# Fitting a nanobody to a Fur family regulator

A tyrosine on a helix of the target, a Fur family transcriptional regulator from Vampirovibrio, offers a binder both a ring to lean on and a hydroxyl for hydrogen bonding. Around it, helices, strands and loops complete the site.

Target sequence: MTVVTSANRPAKSTQAVLEALQQLSHATAPDVMDWINRTSDAKKVSLTSVYRALNQLVSEAKIKPLNFNDGQVRYELNNHHMHHHHLICTRCEKVQMLDSCPFQPVLTELEGRFRVDYHNFEVFGLCAACLEKP

Starting nanobody: QVQLVESGGGLVQAGGSLRLSCAASGRTDDIIAMGWFRQAPGKEREFVAVVVLSTGWIDYAHSVKGRFTISRDNAKNTVYLQMNSLKPEDTAVYYCAVIAVDDQTGQRRYWGQGTQVTVSS

In silico complex, binder last:
Amino acid sequence: MTVVTSANRPAKSTQAVLEALQQLSHATAPDVMDWINRTSDAKKVSLTSVYRALNQLVSEAKIKPLNFNDGQVRYELNNHHMHHHHLICTRCEKVQMLDSCPFQPVLTELEGRFRVDYHNFEVFGLCAACLEKP
Amino acid sequence: QVQLVESGGGLVQAGGSLRLSCAASGRTDDIIAMGWFRQAPGKEREFVAVVVLSTGWIDYAHSVKGRFTISRDNAKNTVYLQMNSLKPEDTAVYYCAVIAVDDQTGQRRYWGQGTQVTVSS
């Protein structure tokens, strides 16, 4: 019969997940949970509550899912002014991010003709280390 | 905890089509994503396609994009892989895979036993 009045889970879990994704790059749900539980003195979050928060944030277009050709679902902030450029090695699965946007000239030409809210740019191939192997 | 049964494999000529299915049973409420992997002889198992059940988000391996389509039947916990424009390099054992989450045991991946797809030239 007694109801716990402090059970405002959506606001607490959602805020904590957003904070984790500001610090983590392409994080899995377990990565997010581990980060929150290591960095917060508050009650620990469960993996299922993290997935619920992630699903809500995806539905609100605040984050987006991604996959690095390994079937693992990862998440990152859906920042309209940031470019997400991933180089994915198809042999060792290492992921690198480009420091600058190679797509900027195209975005500049689109100004006034099309509002770009976000874009993705993924390149699959072999990293330098894997290129040196037979 | 979760059992997977694949079907639909077989022999087909290049350019042909096959449809794979995978039915999940057991603790299916724990499943957050379903998908397909494949393993050709002498090669490592590679990702093919995934769908996240709660959001409907789908992704594909580059090598199959535009030719393969993943879909599901929510009511039956079944995932399908429609494979069109098949090539000899698509020859492999195809495995259904799921990701399930339980707060006691964490996140786990479960595999089916696999179904052989052979594409002849």

All structures and binding effects here are computed; nothing is measured. Numbering runs sequentially along each chain, without an antibody scheme.

That tyrosine, target Y51, meets binder I32, V101 and Q107, while CDR2 spans target N55, V58, P65 to N67, and V73. Each design edits binder residues in the working design, meaning the best so far, which is initially the starting nanobody.

## CDR3 and CDR2

G106 grazes target L47, and R109 hydrogen-bonds to the backbone of target G71. What do G106→Y and R109→S do?

Prediction: A large predicted loss, with no reliable pose. Serine probably cannot reach the target backbone, and tyrosine may crowd CDR3.

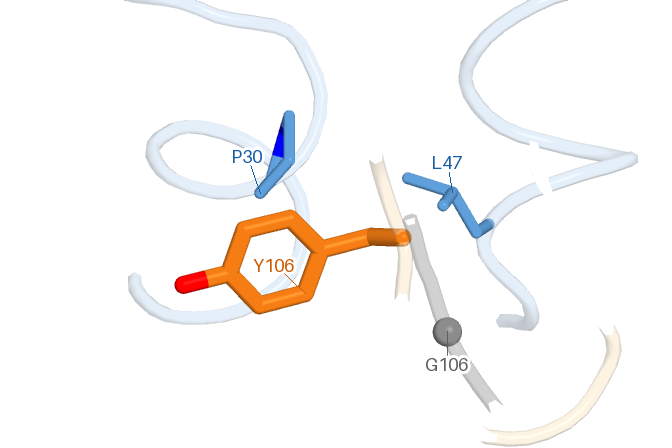
G106→Y near target P30 and L47, with the old side chain gray, the new one orange and target residues blue. Only one of the repeated predictions is pictured each time, with dashes for its possible hydrogen bonds; some don't hold up in repeat predictions, and the text doesn't count them.

D59 lies against target N67 and hydrogen-bonds to it, while D103 bonds to target S46 and T48. How do D59→T and D103→N fare?

Prediction: Predicted affinity decreases sharply, and the binder's placement is uncertain. Both edits remove a carboxylate, so these target residues may prefer charged hydrogen-bond acceptors.

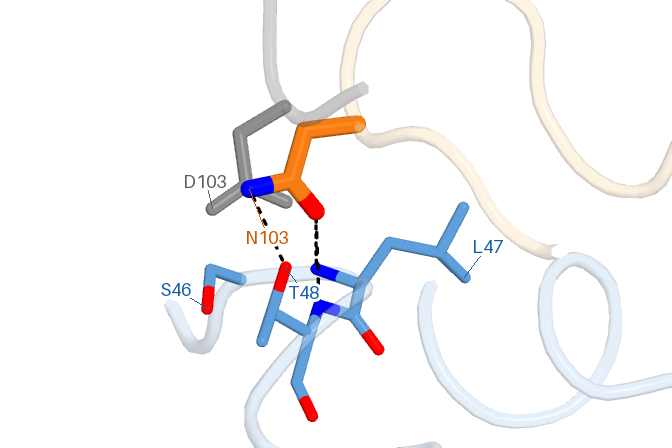
D103→N beside target S46, L47 and T48.

In CDR2, V52 touches target V73, and T55 rests on target N55 and V58. What follows from V52→S and T55→P?

Prediction: The design is predicted to bind far worse, and no dependable complex emerges. Serine may give up nonpolar contact, while proline may distort the loop.

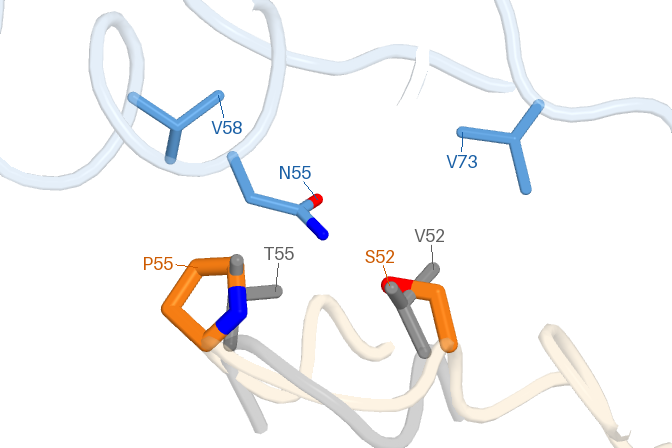
T55→P and V52→S overlaid on the earlier pose, with target N55, V58 and V73.

V101 sits against target L47 and Y51, and R109 reaches target G71. What about V101→Y with R109→G?

Prediction: Predicted affinity is much lower, with the pose unresolved. Tyrosine may be too large for valine's place, and glycine has no side chain to replace arginine's bond.

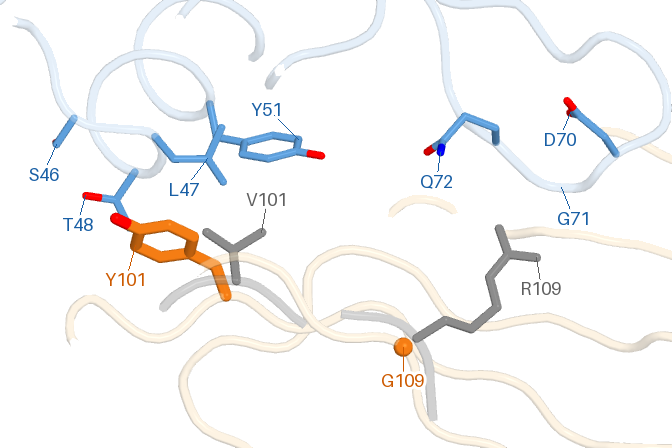
V101→Y and R109→G overlaid on the earlier pose, with target L47, Y51 and G71.

## Around the target's Y51

I32, in CDR1, leans on target Y51, and G106 skims target L47. How does the interface take I32→V and G106→P?

Prediction: The pair is predicted to be very harmful, leaving no trustworthy pose. Valine may fall short of the ring, and proline may forbid a turn that glycine allows.

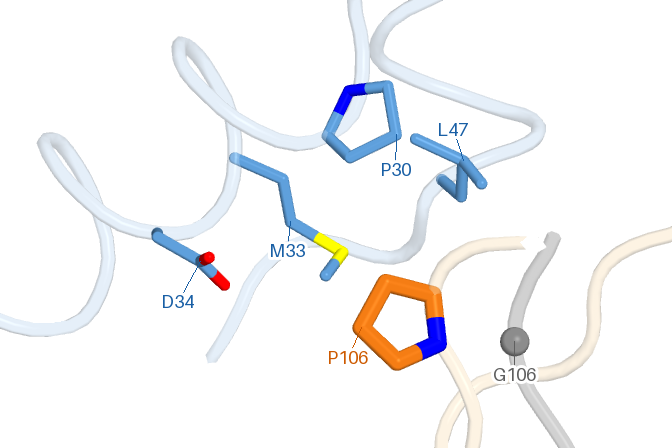
G106→P near target P30, M33, D34 and L47.

V50, in CDR2, has no consistent target partner; Q107, in CDR3, touches target P30 and hydrogen-bonds to target Y51 and Q72. What comes of V50→Q and Q107→M?

Prediction: Predicted affinity decreases greatly, and no clear arrangement appears. Methionine cannot reproduce glutamine's hydrogen bonds, a plausible cost, though the new Q50 could also disturb the nanobody itself.

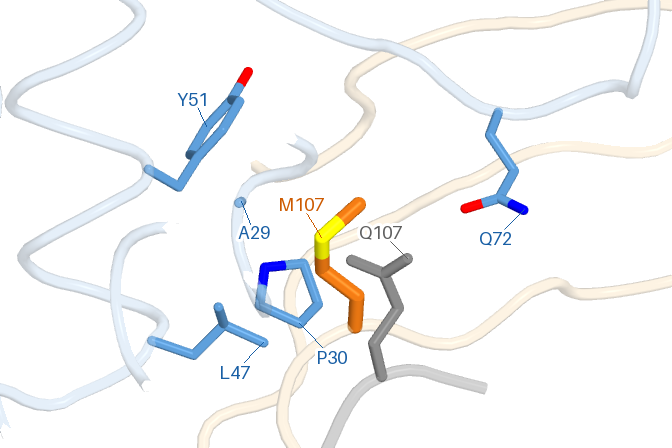
Q107→M among target A29, P30, L47, Y51 and Q72.

I32 and Q107 both meet target Y51. What happens with I32→M and Q107→W?

Prediction: This design is predicted to bind much worse and cannot be placed reliably. The space around the ring may depend on isoleucine's shape, glutamine's amide, or both.

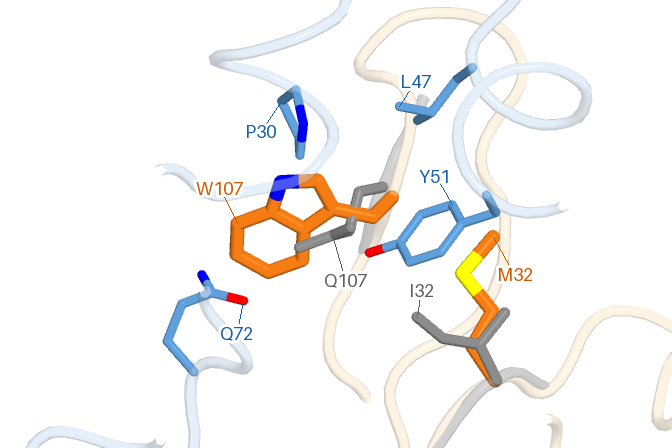
Q107→W and I32→M overlaid on the earlier pose, with target P30, L47, Y51 and Q72.

I32→L rearranges the side chain touching target Y51, and R109→K swaps the positive group bonded to target G71. What is their effect?

Prediction: A steep predicted loss, without a convincing pose. Both edits preserve chemical class, which suggests that branching or hydrogen-bond geometry matters too.

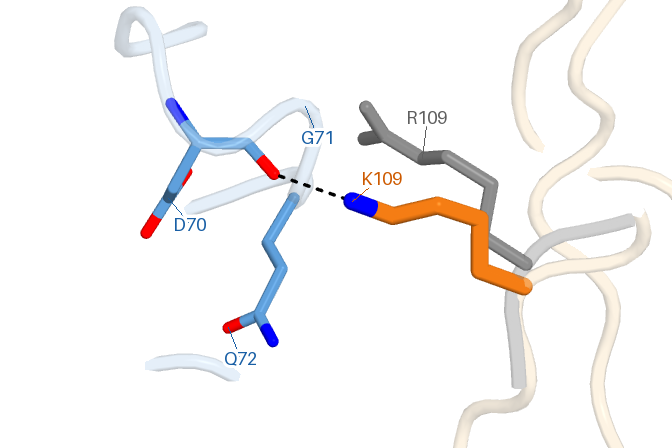
R109→K beside target D70, G71 and Q72.

## The target's helix face and N67 loop

T55 contacts target N55 and V58, and R109 bonds to target G71. Where do T55→F and R109→S lead?

Prediction: Predicted affinity is far lower. F55 keeps threonine's partners and adds target P65, but S109 has no lasting contact. The framework contacts shift: binder F37 loses target D70, binder F47 loses target N67 and D70, and both join binder V50 against target F68. The bulky ring or the missing arginine may change how this target loop sits, and the added contacts apparently do not compensate.

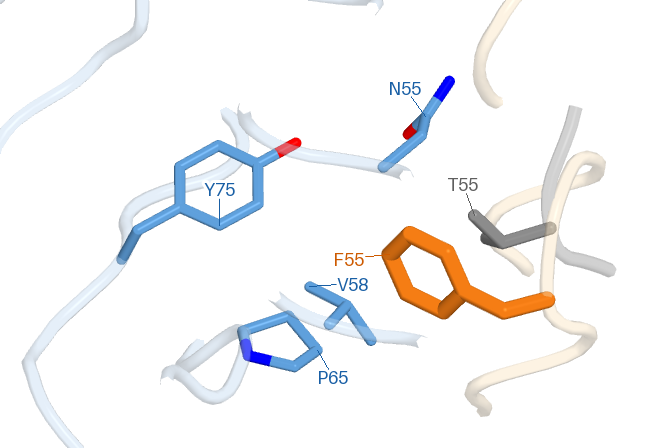
T55→F near target N55, V58, P65 and Y75.

D59 and R109 hydrogen-bond to the same target loop, at N67 and G71 respectively. How do D59→L and R109→K compare?

Prediction: They are predicted to be strongly harmful, and the pose is uncertain. Leucine resembles aspartate in shape, but its side chain cannot hydrogen-bond, and lysine may imitate arginine poorly.

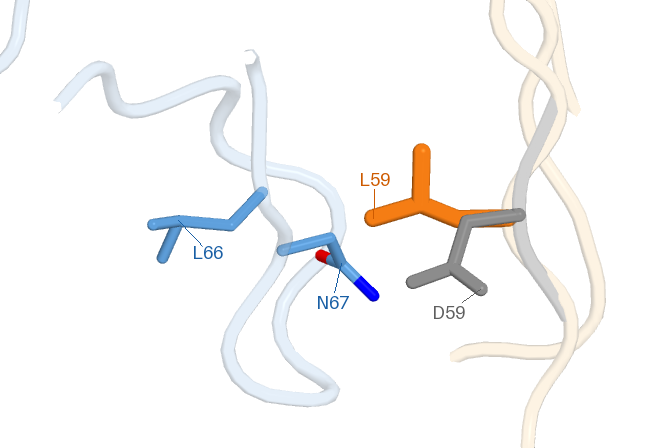
D59→L overlaid on the earlier pose, with target L66 and N67.

S54, in CDR2, hydrogen-bonds to target N55, while V101 touches target L47 and Y51. What do S54→K and V101→T bring?

Prediction: Predicted affinity decreases substantially, with no well-defined complex. Lysine may overshoot serine's partner, and threonine puts a hydroxyl where a methyl may fit better.

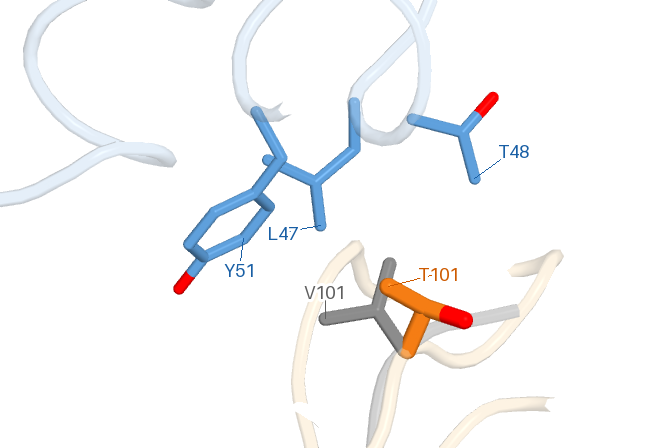
V101→T overlaid on the earlier pose, with target L47, T48 and Y51.

I32 rests on target Y51, and I99, early in CDR3, only brushes target G71 and Q72. What results from I32→T and I99→P?

Prediction: The nanobody is predicted to bind far worse, and its position is unresolved. Threonine offers the ring less nonpolar surface, and proline may reshape the base of CDR3. The starting nanobody remains the working design.

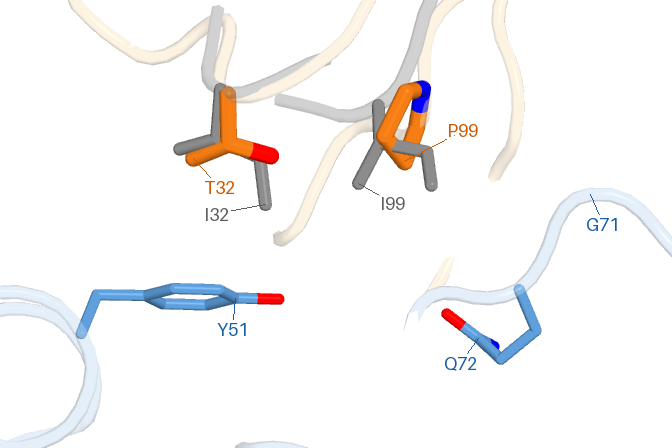
I99→P and I32→T overlaid on the earlier pose, with target Y51, G71 and Q72.

## The target's V73 and L47 surfaces

V52 meets target V73, and T55 lies on target N55 and V58. What do V52→L and T55→V change?

Prediction: Predicted affinity increases, and both edits enter the working design. L52 keeps target V73 and also reaches target P65. V55 retains threonine's partners, and binder S54 now nestles against target N55. Modestly greater nonpolar surface seems to suit this patch, though neither edit can be credited alone.

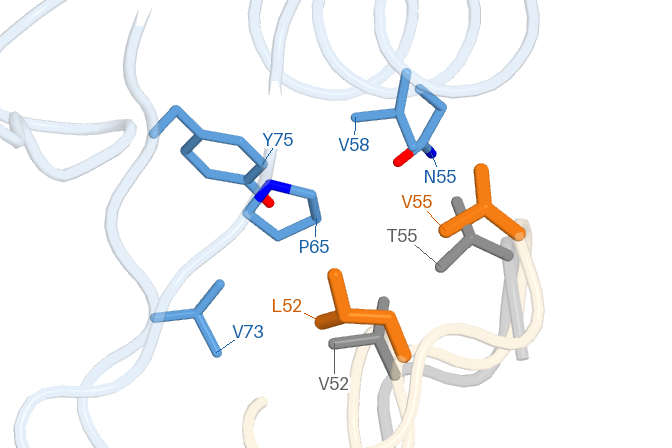
T55→V and V52→L with target N55, V58, P65, V73 and Y75.

A33, in CDR1, makes no regular target contact, while V101 presses on target L47 and Y51. How do A33→D and V101→P turn out?

Prediction: A large predicted loss, with no reliable pose, so neither edit is kept. Proline may bend CDR3 away from its partners, or the new charge may be poorly accommodated.

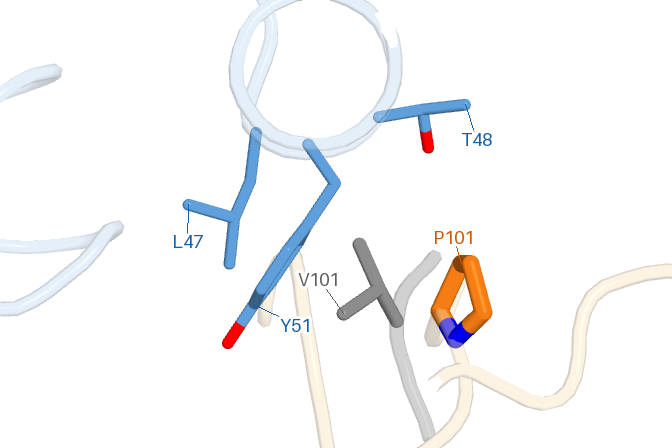
V101→P near target L47, T48 and Y51.

Neither A33 nor Q104, in CDR3, touches the target consistently. What happens when A33→D accompanies Q104→R?

Prediction: Predicted affinity is higher, and both edits join the working design. D33 just grazes target V73, R104 finds no steady partner, and binder D103 loses its packing against target T48 while keeping its hydrogen bonds. These contacts do not explain the gain. Since D33 is tolerated here, V101→P is the likelier cause of the previous loss.

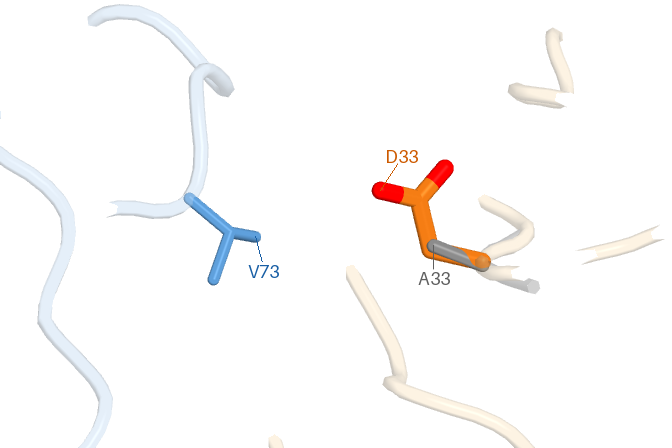
A33→D near target V73.

## The whole interface

The best design carries A33→D, V52→L, T55→V and Q104→R. It is predicted to bind far better than the start, with a confidently modelled interface.

Final sequence: QVQLVESGGGLVQAGGSLRLSCAASGRTDDIIDMGWFRQAPGKEREFVAVVLLSVGWIDYAHSVKGRFTISRDNAKNTVYLQMNSLKPEDTAVYYCAVIAVDDRTGQRRYWGQGTQVTVSS

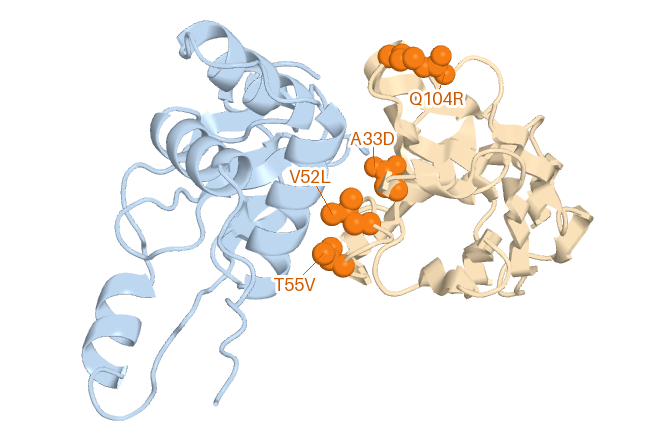
The final complex, with the target pale blue, the binder pale orange and side chains that differ from the start as orange spheres.

Around target Y51, the predictions favor keeping the branched nonpolar I32 and V101, with the amide of Q107 bonding to the ring's hydroxyl. On the patch formed by target V58, P65 and V73, they favor moderate aliphatic side chains, L52 and V55, beside the binder's W57. That tryptophan and framework F47, which covers the target's N67 loop, supply aromatic contacts that no design tests.

The favored polar partners are short: binder S54 for target N55, D59 for target N67, and D103 for target S46 and T48. The backbone of binder H62 also bonds to target N69. Keeping binder G106 and R109 is favored as well, although neither is a steady contact in the final model.

The predictions argue against prolines in these loops, new aromatic bulk at binder positions 55, 101, 106 and 107, polar replacements at 32, 52 and 101, and loss of the interface carboxylates. Because every design pairs its edits, each warning is an inference from combinations.